# Reshaping a minibinder for a hemerythrin-like protein

The target is a hemerythrin-like domain-containing protein from Oceanospirillaceae, or possibly one domain of it. All structures and outcomes here are computed, and none comes from a binding assay.

Target sequence: MSGGIMAYFEWQDSFDIGVDLIDGQHRRIADYINQLDDAIHENDIASVHFILELLKDYTLDHFTFEEQLMEQAGFPLLDSHIEVHRRFTGKVLEFEESLNQGHDAIGVARRVRTELMRWLIEHIRHEDRKYTEQVRKYLKKETSWVGLALKRIFGSAETSVNS

Starting binder: QKKKSSKKSKKERRRKEFRKRLEKEKRRNFKDFMKEFALELGGQVLDEIYEELEKHGPKNLPEVIKVAIEAIEYQLGIVERLFGKVIKRRFR

Predicted complex (target, then binder):
């Protein structure tokens, strides 16, 4: 039961899109892929099933949250982004079906590991970055009233600098 | 003097333990998911408060604290809007 000397995938700062919460979720998905790689190398079929289920569950929650965030931010390309997620979800279900048929679980896991990591990086680079600026503006706008309220408190004290 | 464990009984026990372990990890992920979002928004509010206090000092502190409390209440509304569908998916 040895961990690999190096991970299958090392996260790079260049993969961060600049929304800390989403970057953390992306990093968690990559971590699950690394755990899957470890299970493959150990020929640990039970862990392969366990990790694939967690990966599916987390990815679906991530897609749901991300889509909600884009919708609330008014991202104009939301529908096309949802379609990309749905296409990938369909692929995940195909992998799950292959696994449930009980044939070559390690082989299925290798395909998932490779295709999911490639998909994740390409998706981050080409799809998720499109919403970064709009989502950051939305999140700042939803807290900007705090700054305005504070400036009113201090600005009121400064409005009569010279009576 | 029959052994209690059978092949079928051991298999059922392993499946139960697998599902129990899986549900525990799913629950942990969900809690982390919500907690990290709440901390991110709370951090932004605290940064705004700190920046203004650094600039102006602690005058009007009761009013500043009142704004902080209102910001927390507002953020609960944001959490509801963003996590409503995630919650529905998980607890259906």

The 92-residue binder lays two helices, joined by a loop, against the target. The first runs from target Phe50 and Leu54, past Tyr58 and Phe65, to Val146, Leu150 and Phe154. The second returns across target Trp145 and ends with binder Arg89 and Arg90 forming salt bridges to target Asp57 and Asp61.

Each candidate is made from the best design so far and compared with it. Replacements are always in the binder, and the target's residues are marked as such.

## Methionine in place of Phe33, phenylalanine in place of Val45, methionine in place of Leu82

Phe33 sits against target Gln25, Tyr58, Asp61, His62 and Phe65. Val45 touches target Val146, and Leu82 meets target Phe65, Leu69 and Gln72. Do these replacements help or hurt?

Result: They help predicted binding, and all three are carried forward.

Met33 keeps its predecessor's neighbors except target His62, Phe45 adds target Thr143 and Trp145, and Met82 trades target Gln72 for Gln68. Flexible methionines and a broader ring may fit these surfaces better, though the credit cannot be divided.

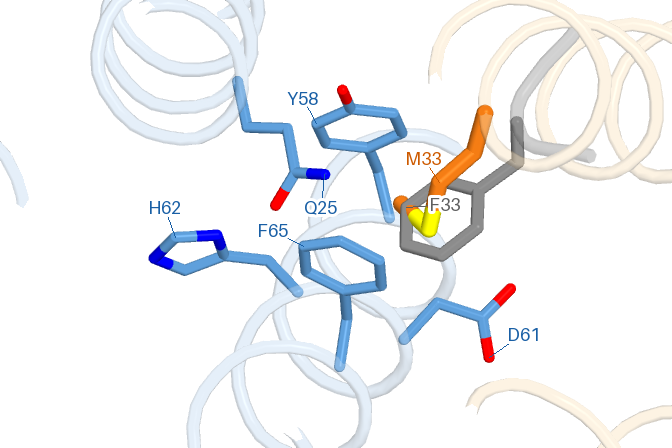
Methionine in place of Phe33 near target Tyr58 and Phe65, with the old side chain gray, the new one orange and target residues blue. Here and below, any dashes link polar atoms that lie close in one sampled model; the description keeps to bonds found in a majority of the models.

## Aspartate in place of Glu63, isoleucine in place of Val67

In the second helix, Glu63 touches target Ile153, and Val67 rests on target Ala149 and Leu150. Does this candidate bind more tightly?

Result: No, about as tightly in the prediction, so it is set aside.

Asp63 keeps its contact, and Ile67 extends to target Ile153. Both replacements preserve the chemistry, probably explaining the tie.

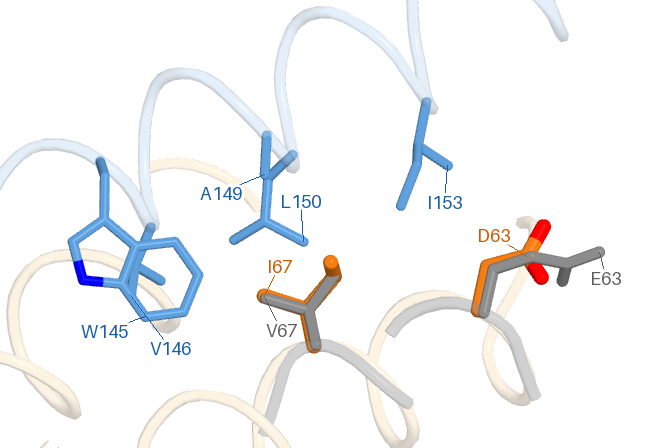
Isoleucine in place of Val67 and aspartate in place of Glu63, near target Ala149, Leu150 and Ile153.

## Valine in place of Phe45, arginine in place of Tyr74

Phe45 and Tyr74 both lean on target Trp145, and Tyr74 hydrogen-bonds to target Glu142. True or false: these replacements cost binding.

Result: False; predicted binding is retained, and the best design so far stands.

Val45 touches target Thr143 and Val146, while Arg74 keeps Trp145 but loses Glu142. Neither ring seems essential, suggesting that Phe45 alone does not explain the earlier gain.

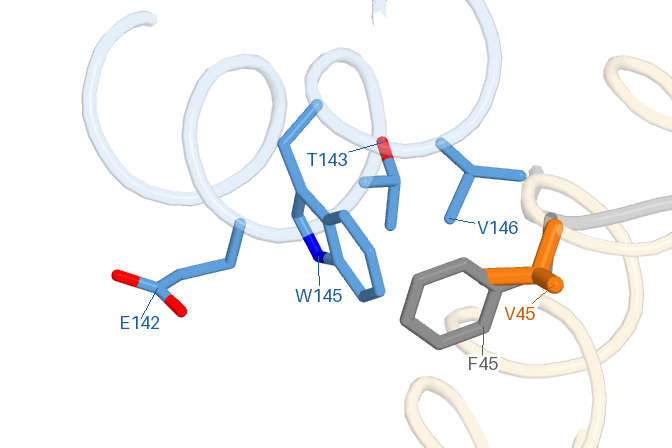
Valine in place of Phe45, near target Thr143, Trp145 and Val146.

## Tyrosine in place of Glu25, serine in place of Met33

Glu25 lies against target Phe50 and Leu54, and Met33 against target Gln25, Tyr58, Asp61 and Phe65. Does the pair help or hurt?

Result: It hurts predicted binding badly and is dropped.

Tyr25 keeps the same neighbors, but Ser33 only grazes target Leu21, Gln25 and Tyr58. The likelier culprit is serine, too small and polar to cover this aromatic patch.

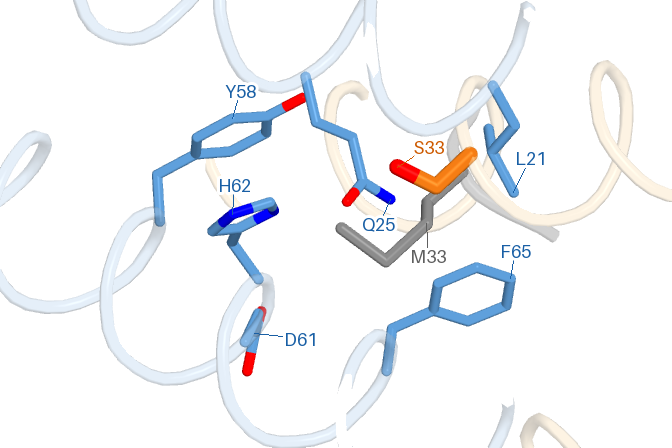
Serine in place of Met33, near target Gln25, Tyr58 and Phe65.

## Tyrosine in place of Leu22, asparagine in place of Gln44, tryptophan in place of Tyr74

Leu22 nestles against target Phe50, Glu53 and Leu54. Gln44 touches target Thr143, and Tyr74 contacts target Glu142 and Trp145. Is binding tighter with these replacements?

Result: No, the modelled binding is weaker, and none is kept.

Tyr22 gains a hydrogen bond to target Asp57, but nearby binder Lys26 loses its salt bridge to target Glu53, perhaps because the bulky ring shifts the helix. Asn44 loses steady contact, and Trp74 lacks tyrosine's hydrogen bond. Any of these could contribute.

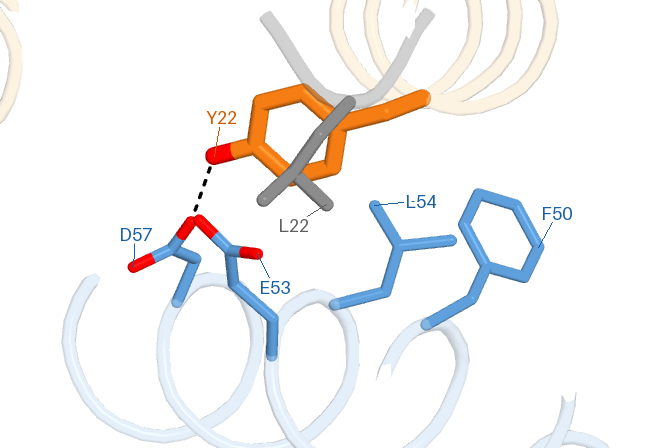
Tyrosine in place of Leu22, near target Phe50, Glu53, Leu54 and Asp57.

## Asparagine in place of Phe30, valine in place of Tyr74, tyrosine in place of Arg81

Phe30 brushes target Asp61, Tyr74 hydrogen-bonds to target Glu142, and Arg81 to target Gln72. True or false: this trio weakens binding.

Result: False; computed binding holds level, and nothing is carried forward.

Asn30 hydrogen-bonds to target Asp61, Val74 still touches target Trp145, and Tyr81 makes only glancing contact. The lost hydrogen bonds may matter little, or the new one may compensate.

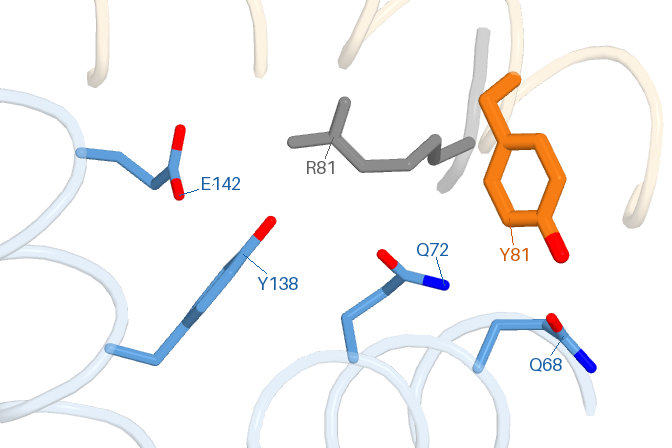
Tyrosine in place of Arg81, near target Gln68 and Gln72.

## Proline in place of Glu36, alanine in place of Val67, glutamine in place of Tyr74

Glu36 skims target Leu21 and Arg28, Val67 covers target Ala149 and Leu150, and Tyr74 meets target Glu142 and Trp145. Help or hurt?

Result: These hurt predicted binding and are discarded.

Ala67 keeps only target Leu150, and Gln74 only target Trp145. Since position 74 tolerates other replacements, likelier causes are thinner packing at 67 and strain from Pro36, which cannot donate a helical backbone hydrogen bond.

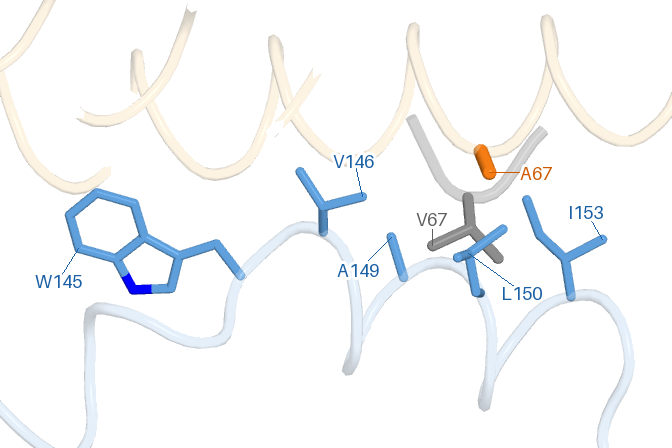
Alanine in place of Val67, near target Ala149 and Leu150.

## Isoleucine in place of Leu22, asparagine in place of Glu40

Leu22 contacts target Phe50, Glu53 and Leu54, while Glu40 touches target Leu21. Does this candidate hold on more tightly?

Result: No, it is predicted to bind about equally, and is not adopted.

Ile22 gives up target Leu54, and Asn40 stays on target Leu21. A leucine-sized hydrophobic side chain seems sufficient at 22.

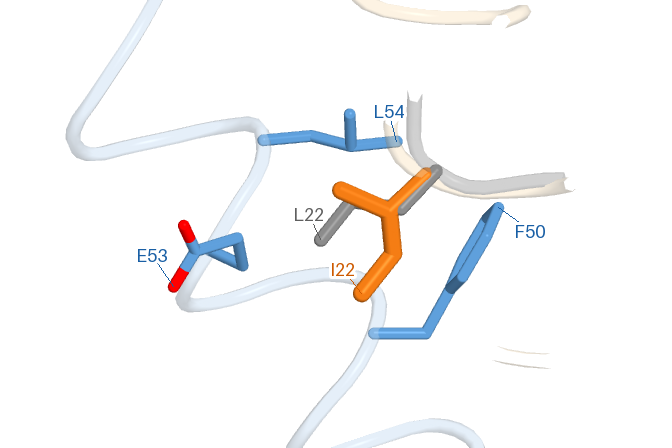
Isoleucine in place of Leu22, near target Phe50, Glu53 and Leu54.

## Glutamine in place of Arg21, leucine in place of Phe45, aspartate in place of Val67

Arg21 rests on target Phe50, Phe45 on target Thr143, Trp145 and Val146, and Val67 on target Ala149 and Leu150. True or false: binding suffers.

Result: True, predicted binding falls, so the candidate is dropped.

Gln21 keeps its contact, but neither Leu45 nor Asp67 steadily touches the target. Valine is tolerated at 45, so suspicion falls mainly on aspartate, whose charge is costly to bury against a nonpolar surface.

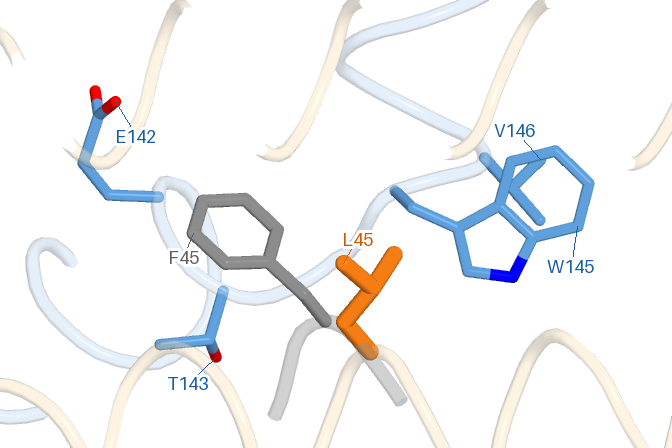
Leucine in place of Phe45, near target Thr143, Trp145 and Val146.

## Glutamine in place of Glu25, alanine in place of Glu52

Glu25 touches target Phe50 and Leu54, and Glu52 lies along target Leu150, Lys151 and Phe154. Does removing these charges help or hurt?

Result: Neither, according to the prediction, and both glutamates stay.

Gln25 shifts to target Tyr32, and Ala52 keeps target Leu150 and Phe154. Neither glutamate forms a salt bridge with the target, which may explain the tolerance.

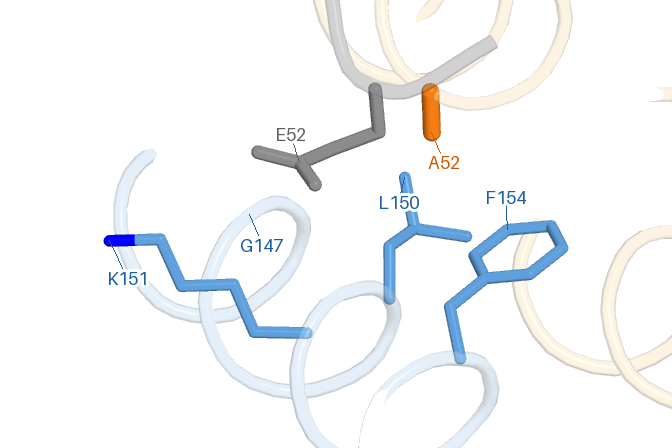
Alanine in place of Glu52, near target Leu150, Lys151 and Phe154.

## Histidine in place of Met33, glutamine in place of Phe45, tyrosine in place of Met82

Both methionines contact target Phe65, and Met82 also meets target Gln68 and Leu69. Phe45 spans target Thr143, Trp145 and Val146. Is this candidate a tighter binder?

Result: No, it is predicted to be far weaker, and is set aside.

His33 keeps methionine's neighbors, Gln45 hydrogen-bonds to the backbone of target Glu142, and Tyr82 leaves target Gln68 and Leu69 for Thr64. Binder Phe18 and Arg21 also lose target Phe50. Polar groups at three hydrophobic sites may unsettle the whole pose, though no single replacement is isolated.

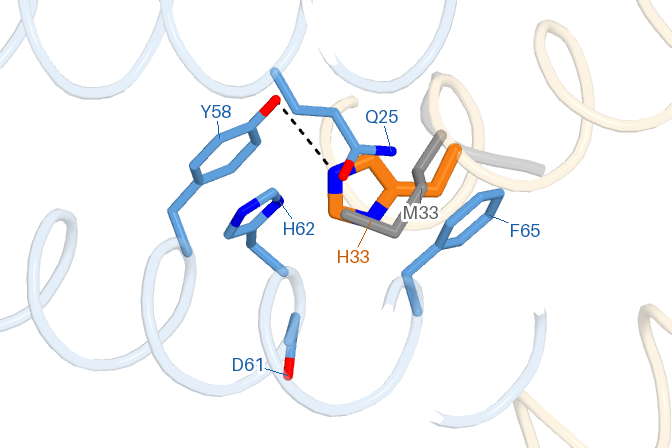
Histidine in place of Met33, near target Tyr58, Asp61 and Phe65.

## Leucine in place of Gln44, alanine in place of Gly84

Gln44 touches target Thr143, while Gly84, in the second helix, has no lasting target contact. True or false: this pair costs binding.

Result: False; it gains predicted binding and becomes the best design so far.

Leu44 adds a hydrophobic contact with target Leu139, and binder Met82 now reaches target Tyr138. Ala84 stays clear of the target but may steady its helix, as alanine usually does relative to glycine. Either replacement could be responsible.

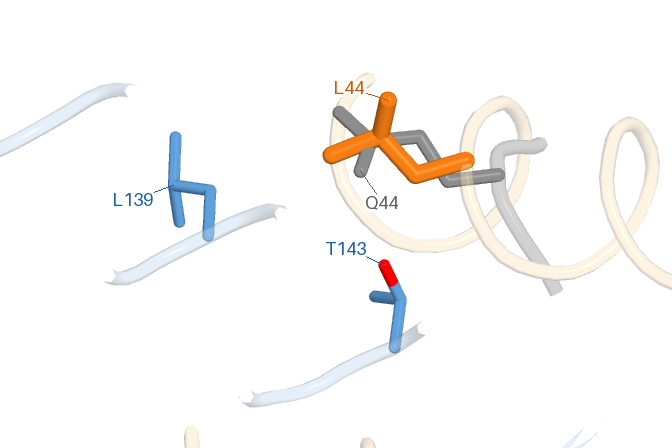
Leucine in place of Gln44, near target Leu139 and Thr143.

## Glutamine in place of Arg15, isoleucine in place of Asn60, proline in place of Lys85

Arg15 makes no steady target contact, Asn60 in the loop touches target Ile153, and Lys85 forms a salt bridge with target Glu71. Do the replacements help or hurt?

Result: Neither; predicted binding is similar, and they are not kept.

Gln15 remains out of contact, Ile60 moves to target Phe154, and Pro85 touches target Gln68. The salt bridge seems dispensable, and proline may be tolerated because it sits late in the helix.

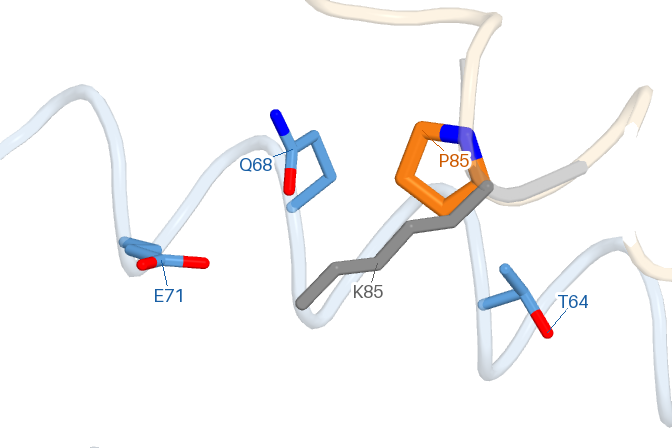
Proline in place of Lys85, near target Gln68 and Glu71.

## Glutamine in place of Glu52, lysine in place of Arg81

Glu52 contacts target Leu150, Lys151 and Phe154, and Arg81 now makes a backbone hydrogen bond with target Gln68. Does this candidate bind more tightly?

Result: No, about as tightly in the model, so the best design so far is unchanged.

Gln52 loses only target Lys151, and Lys81 rests against target Gln72. As with alanine at 52, the missing charge appears unimportant.

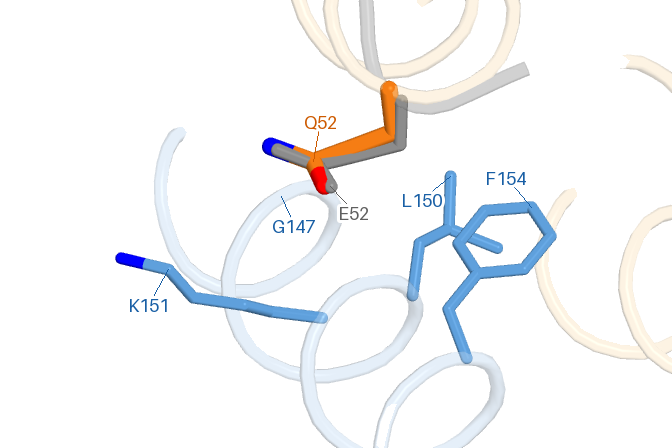
Glutamine in place of Glu52, near target Leu150, Lys151 and Phe154.

## Lysine in place of Tyr74, isoleucine in place of Met82, proline in place of Lys85

Tyr74 hydrogen-bonds to target Glu142, Met82 sits among target Phe65, Gln68, Leu69, Gln72 and Tyr138, and Lys85 pairs with target Glu71. True or false: these replacements lose binding.

Result: False; predicted binding is retained, without a gain to carry forward.

Lys74 forms a salt bridge with target Glu142, Ile82 loses only target Tyr138, and Pro85 again touches target Gln68. Position 82 seems to accept several aliphatic shapes.

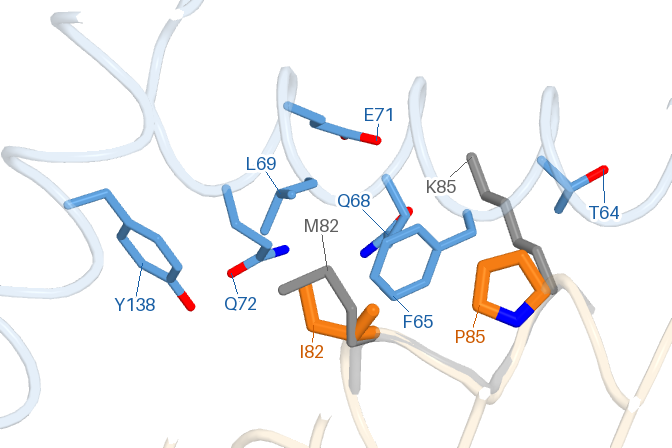
Isoleucine in place of Met82 and proline in place of Lys85, near target Phe65, Gln68, Leu69 and Glu71.

## The best design overall

The best design carries Met33, Leu44, Phe45, Met82 and Ala84. It is predicted to bind far better than the start, with a confidently modelled interface.

Final binder: QKKKSSKKSKKERRRKEFRKRLEKEKRRNFKDMMKEFALELGGLFLDEIYEELEKHGPKNLPEVIKVAIEAIEYQLGIVERMFAKVIKRRFR

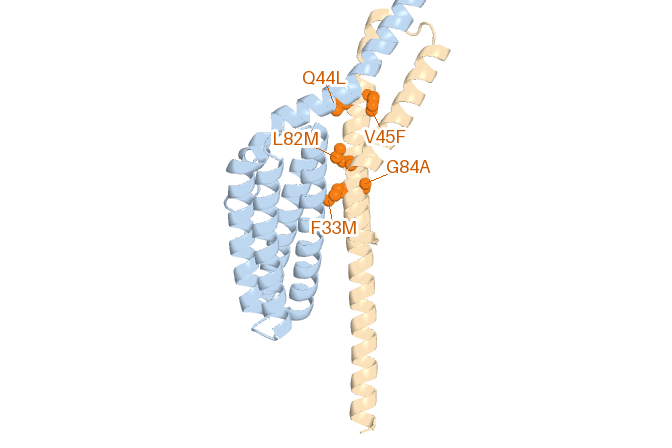
The whole final complex, with the target pale blue, the binder pale orange and side chains that differ from the start as orange spheres.

## What this target wants

The predictions favor hydrophobic coverage: methionine at binder position 33 against target Tyr58 and Phe65, methionine or isoleucine at 82 against target Phe65 and Leu69, and leucine or isoleucine at 22 against target Phe50. Along target residues 139 to 150, they favor leucine at binder position 44, phenylalanine or valine at 45, and valine or isoleucine at 67, with alanine at 84 as possible helix support.

Binder positions 52, 74, 81 and 85 look forgiving. The salt bridges from binder Arg89 and Arg90 to target Asp57 and Asp61 persist, but their importance is untested.

Because replacements come in groups, the warnings are inferences. The predictions argue against serine or histidine at 33, alanine or aspartate at 67, glutamine at 45, tyrosine at 22 or 82, and mid-helix proline at 36, and against giving up hydrophobic fit for a new hydrogen bond.